# Mutating a nanobody against a bacterial transcriptional regulator

The starting design is a 117-residue nanobody (VHH) with no reliably modelled position on its target, the anaerobic benzoate catabolism transcriptional regulator of Enhygromyxa salina (possibly a single domain of it).

Target sequence: MDIEERPNWGPSEVELGRHLRQLRLDLSLGEEQVATRSGLQIEVIRALELGQHAADVDTLRSFAQALDMGLGELFTLWERQVLARRWGV

Starting nanobody: QVQLQESGGGLVQAGGSLRLSCKASGINFGFFAMTWYRQAPGKERELVALILVLGYTETVDSVKGRFTISRDNVQNTVYLEMNNLKPEDTAVYYCNALDILFLRDYWGQGTQVTVSS

All structures and binding verdicts here are computed, and none has been tested by experiment. Numbering runs sequentially along each chain rather than following an antibody scheme. Each variant mutates the incumbent, the best nanobody so far, and is compared with it.

## L50Y and L52I

These mutations put an aromatic ring and a β-branched side chain into CDR2, where neither leucine has a known partner. Predicted affinity weakens. The variant also lacks a settled pose, so contacts offer no explanation.

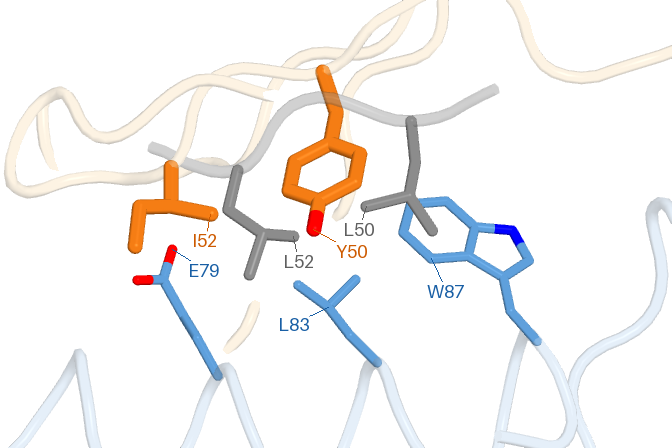
L50Y and L52I with target Glu79, Leu83 and Trp87; close-ups show old side chains in gray, new ones in orange and target residues in blue. Here and below, any dashes link polar atoms that lie close in one sampled model; the description keeps to bonds found in a majority of the models.

## T35W and L103F

Aromatics replace Thr35 in CDR1 and Leu103 in CDR3, neither with assignable contacts. This binder is expected to bind less tightly, and its placement remains uncertain.

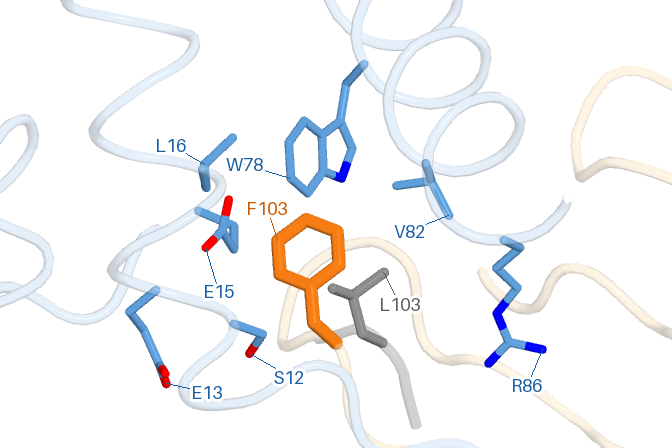
L103F with target residues including Ser12, Trp78 and Val82.

## L50T, L52K, Y56I and L101E

Three leucines become polar or charged and Tyr56 loses its ring, all at positions with unknown partners. The variant underperforms the incumbent in prediction. No pose emerges to tell us why.

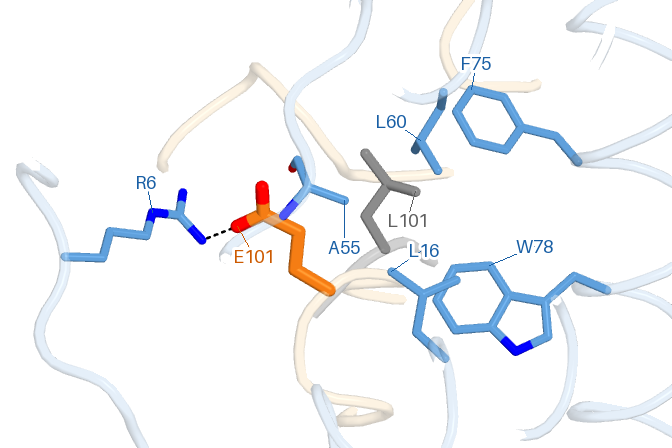
L101E with target residues including Leu16, Phe75 and Trp78.

## L54V and D105T

Leu54 in CDR2 shortens and Asp105 in CDR3 loses its charge; their contacts are undefined. The computed outcome is a loss, again without a dependable pose.

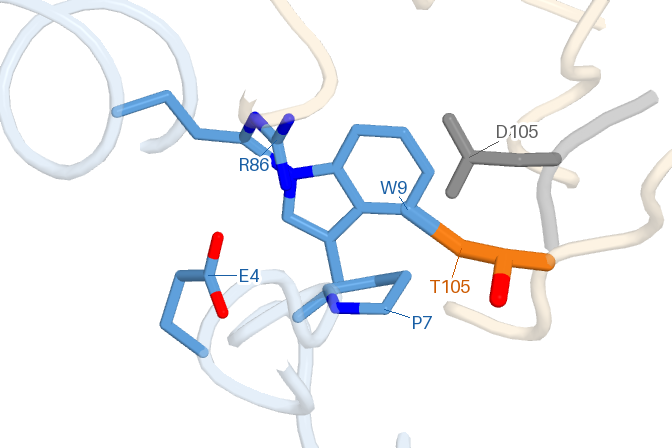
D105T with target Glu4, Pro7, Trp9 and Arg86.

## L52R and L98E

Charges replace leucines in CDR2 and CDR3, neither yet placed against the target. The predicted verdict is impairment, and the binder stays unplaced.

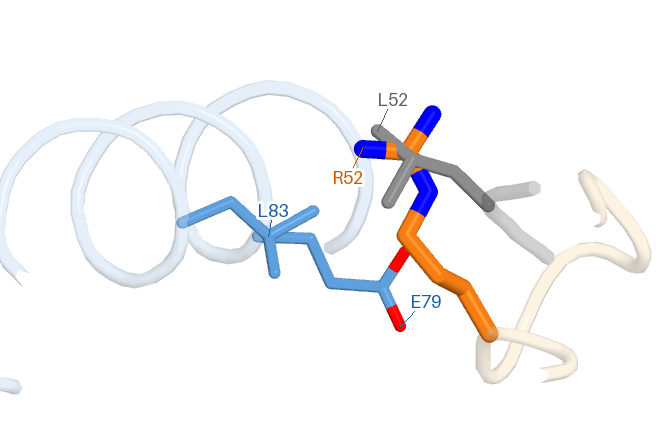
L52R with target Glu79 and Leu83.

## I100M, L101V, F102D and D105W

This variant rewrites much of CDR3, whose contacts are unknown, and moves its negative charge. Here the mutations lower modelled binding, with no credible pose to interpret.

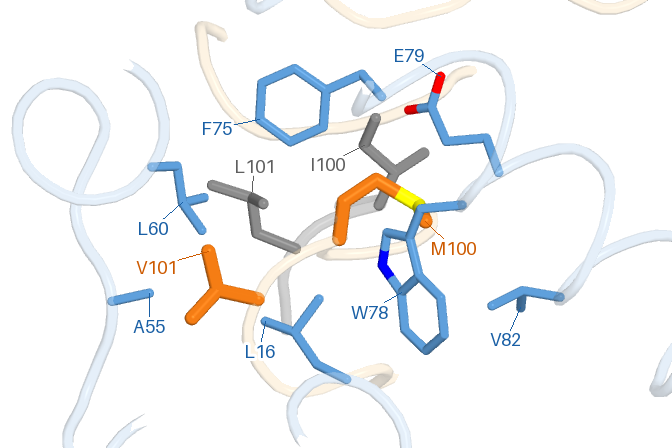
I100M and L101V with target residues including Phe75, Trp78 and Val82.

## L52S and L98F

Leu52 becomes small and polar while Leu98 becomes aromatic; neither has established contacts. Predicted affinity improves greatly, and this variant becomes the incumbent.

A defined pose appears. The binder's Ser52 rests against target Leu83, and its Phe98 lies among target Trp9, Val82, Arg86 and Trp87. A flat, nonpolar ring plausibly suits these tryptophans and the aliphatic stem of the arginine, while serine may relieve crowding. The mutations arrive together, so they share the credit.

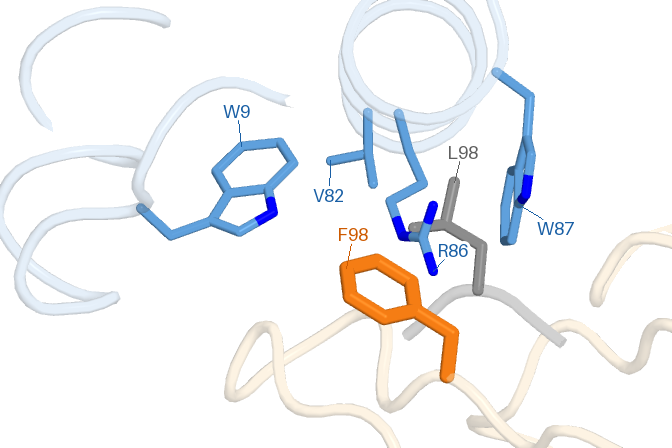
L98F with target Trp9, Val82, Arg86 and Trp87.

## F98W and L103I

Phe98 grows within that cluster, and Leu103, which contacts target Trp9, Ser12, Glu15, Trp78 and Val82, becomes its isomer. The variant is expected to bind far less tightly. The defined pose disappears, suggesting that shape matters here as well as hydrophobicity.

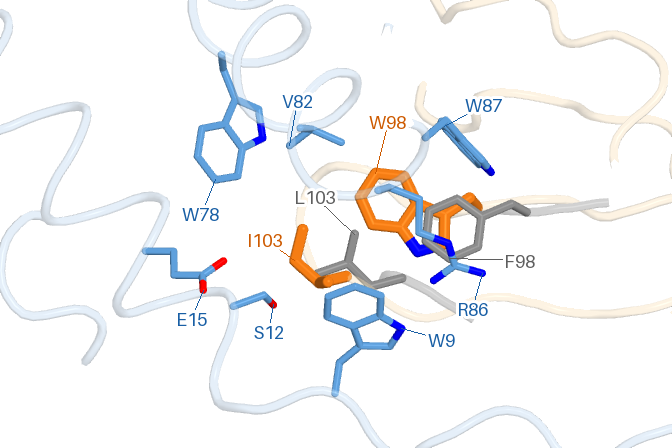
L103I and F98W with target residues including Trp9, Trp78, Val82 and Trp87.

## A33S and L101S

Ala33 sits against target Trp87, and Leu101 only grazes target Ser12 and Phe75. With serine at both, the binder falls far behind the incumbent in prediction. It has no settled pose. A hydroxyl may be unwelcome beside the tryptophan, but such sparse contacts hardly explain so large a loss.

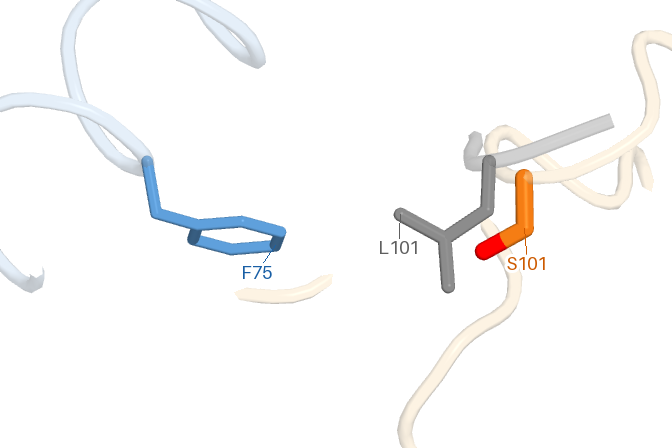
L101S with target Phe75, the variant overlaid on the earlier design's pose.

## V53D and F98W

Val53 leans on target Phe75 and makes a backbone hydrogen bond to target Glu79; Phe98 contacts target Trp9, Val82, Arg86 and Trp87. The computed outcome is a large loss, and the pose dissolves. Aspartate may repel Glu79, and tryptophan may be too bulky at 98, although neither is tested alone.

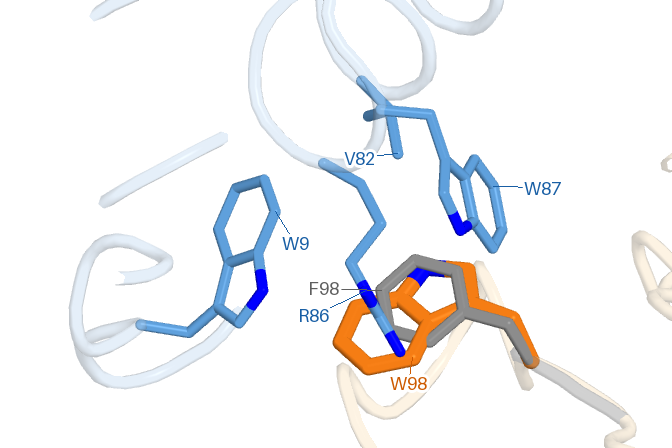
F98W with target Trp9, Val82, Arg86 and Trp87, the variant overlaid on the earlier design's pose.

## A33L and L103F

Both side chains grow: Ala33 beside target Trp87, and Leu103 in its patch around target Trp9 and Trp78. The predicted verdict is impairment.

Leu33 adds target Leu83, but Phe103 gives up target Glu15 and Val82. The binder's Leu50 and Tyr56 also reach Leu83, while its Thr35, Ser52 and Leu54 each lose a contact. The added bulk seems to rearrange the packing without improving it.

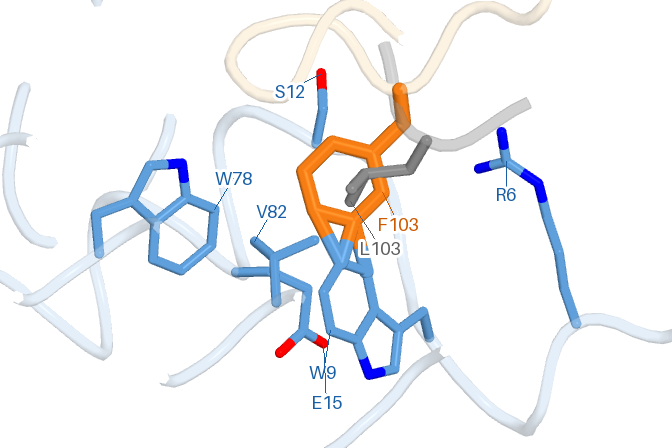
L103F with target residues including Trp9, Ser12, Glu15, Trp78 and Val82.

## N96V and I100Y

Asn96 skims target Arg86 and Trp87. Ile100 meets target Val82 and makes a backbone hydrogen bond to target Trp78. Here the mutations lower predicted binding.

Tyr100 keeps those interactions, packs against target Trp78 and Glu79, and hydrogen-bonds to Glu79. However, Val96 makes no lasting contact, and the binder's Phe98 and Leu103 leave target Trp9 and Val82, respectively. A local gain may be paid for elsewhere in the loop.

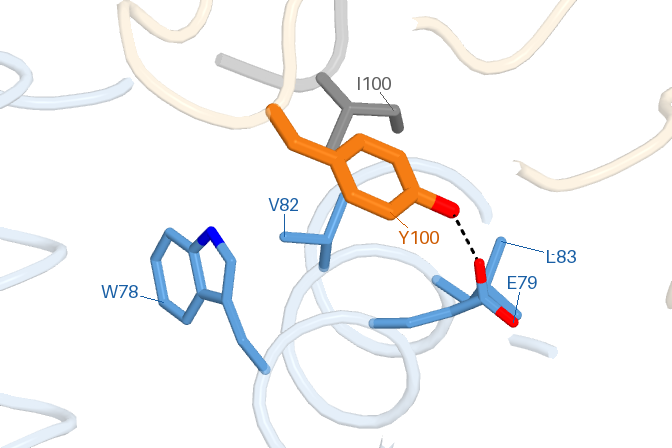
I100Y with target Trp78, Glu79, Val82 and Leu83.

## F98Y and D105Q

Phe98 gains a hydroxyl amid the target's tryptophans, and Asp105, which forms a salt bridge with target Arg86, becomes neutral. Modelled affinity weakens.

Gln105 retains a hydrogen bond to Arg86, while Tyr98 loses target Trp9. The pose shifts, and the binder's Leu54 parts from target Glu79. Losing the charge pair is a plausible cause, though the hydroxyl may contribute.

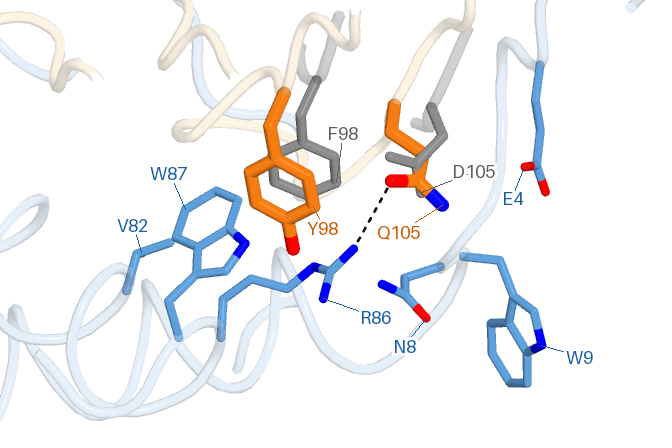
F98Y and D105Q with target residues including Trp9, Arg86 and Trp87.

## S52K and V53I

Ser52, against target Leu83, and Val53, against target Phe75 and Glu79, both lengthen. This binder is expected to bind less tightly.

Lys52 still meets Leu83 but forms no salt bridge with Glu79. Ile53 keeps the backbone bond and packs against Glu79 instead of Phe75, while the binder's Leu54 loses target Phe75 and Thr76. Larger residues here may displace CDR2 along the helix.

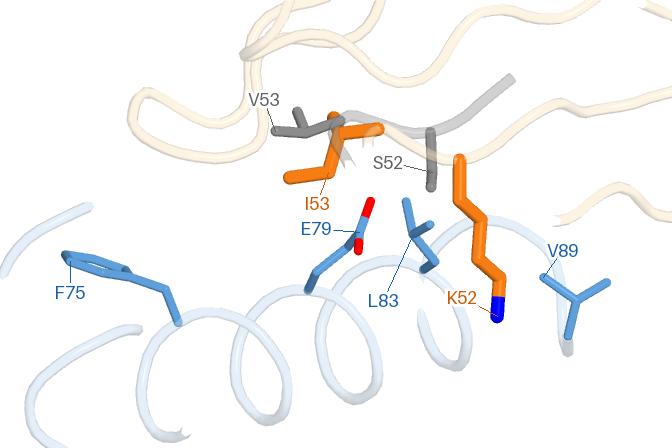
S52K and V53I with target Phe75, Glu79, Leu83 and Val89.

## L50F, S52A, L54Y and L103V

Leu50 contacts target Trp87, Ser52 target Leu83, and Leu54 target Phe75, Thr76 and Glu79. Leu103 occupies the patch around target Trp9. The variant badly underperforms the incumbent in prediction. No reliable pose survives, and with so much altered we cannot single out a cause.

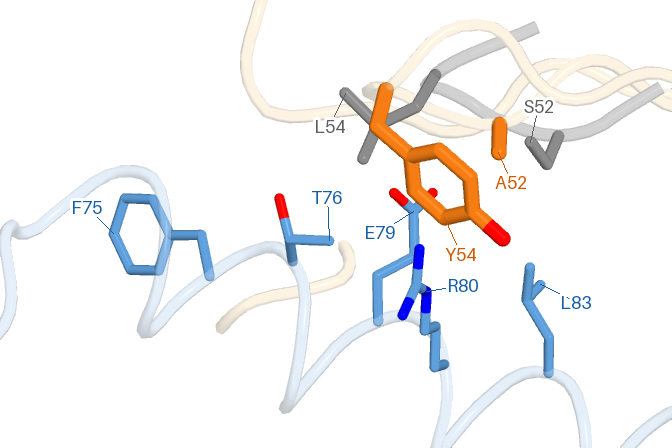
L54Y and S52A with target Phe75, Thr76, Glu79, Arg80 and Leu83.

## N96Q and L103T

Asn96, in faint contact with target Arg86 and Trp87, lengthens. Leu103, spanning target Trp9, Ser12, Glu15, Trp78 and Val82, becomes smaller and polar. The computed outcome is a large loss.

Gln96 remains marginal. Thr103 hydrogen-bonds to Ser12 but abandons the rest of the patch, and the binder's Leu54 detaches from target Glu79. One hydrogen bond probably cannot replace leucine's broad packing.

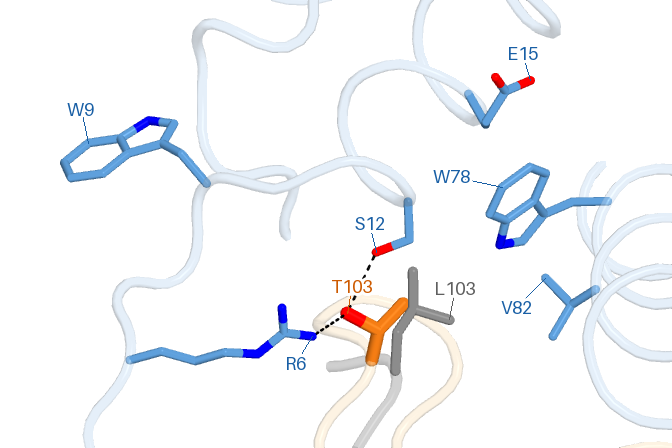
L103T with target residues including Trp9, Ser12, Trp78 and Val82.

## A33P, V53A, L54F and E58Y

Ala33 contacts target Trp87, and Glu58 target Val89. Val53 and Leu54 both rest on target Phe75 and make backbone bonds to target Glu79, with Leu54 also touching target Thr76. The predicted verdict is improvement, and all four mutations enter the incumbent.

Pro33 now meets Leu83, Ala53 keeps its backbone bond, Phe54 covers Thr76 and Glu79, and Tyr58 lies on Val89. The binder's Leu50 gains Leu83 and its Leu101 backbone bonds to target Ser12, although its Leu103 leaves target Trp78 and Val82. Proline may stiffen CDR1, and tyrosine may suit valine better than glutamate does, but the contributions cannot be separated.

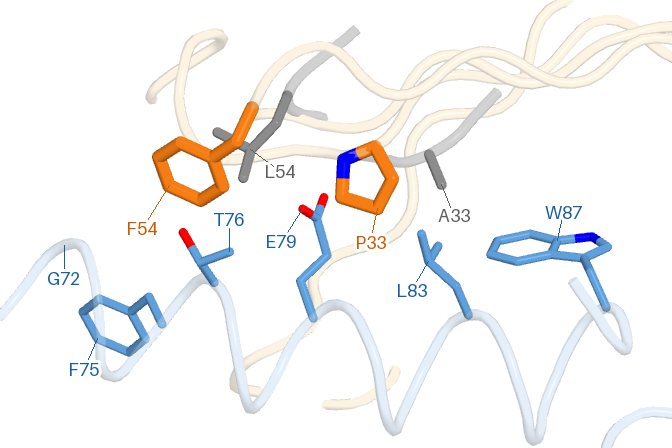
L54F and A33P with target residues including Thr76, Glu79, Leu83 and Trp87.

## S52A and Y56L

Ser52 now only brushes target Glu79 and Leu83, while Tyr56 rests on target Val89. Here the mutations raise predicted binding, and both are kept.

Ala52 remains peripheral, and Leu56 just reaches Leu83. The gains appear nearby: the binder's Phe54 adds a backbone bond to Glu79 and packs against target Arg80, although its Leu101 loses the bond to target Ser12. Trimming these side chains may let CDR2 settle closer to the helix.

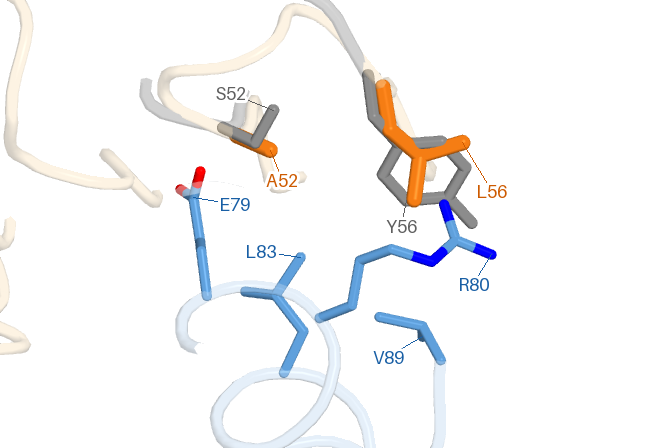
Y56L and S52A with target Glu79, Arg80, Leu83 and Val89.

## What the target asks of a binder

The best design overall carries A33P, L52A, V53A, L54F, Y56L, E58Y and L98F. Its predicted binding far exceeds that of the start, with moderate confidence in the interface.

Final nanobody: QVQLQESGGGLVQAGGSLRLSCKASGINFGFFPMTWYRQAPGKERELVALIAAFGLTYTVDSVKGRFTISRDNVQNTVYLEMNNLKPEDTAVYYCNAFDILFLRDYWGQGTQVTVSS

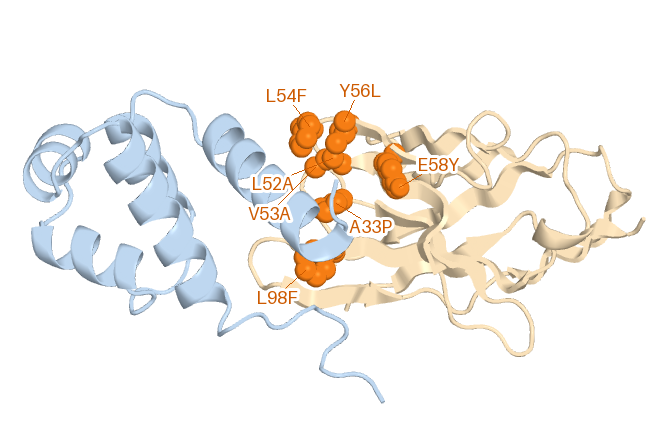
The final complex, with the target pale blue, the binder pale orange and side chains that differ from the start as orange spheres.

The predictions favor a largely nonpolar surface laid along the target's helix from Phe75 to Trp87. In CDR3, they favor phenylalanine at 98 against target Val82, Arg86 and Trp87, isoleucine at 100 against target Trp78, Glu79 and Val82, and leucine at 103 against target Trp9, Ser12 and Glu15. The binder's Asp105 supplies the countercharge to target Arg86.

In CDR2, they favor small residues at 52 and 53, phenylalanine at 54, leucine at 56 and tyrosine at 58, with the backbone of 53 and 54 bonding to target Glu79. The binder's Pro33 and Leu50 cover target Leu83, and its Phe31 meets target Phe75. Its Thr35, Leu47 and Leu50 surround target Trp87, to which its framework Tyr37 hydrogen-bonds.

The predictions disfavor variants with charge at binder positions 52 or 53, tryptophan, tyrosine or glutamate at 98, or replacements for Leu103 or Asp105. Each of these comes with other mutations, so the cautions are inferences rather than isolated effects.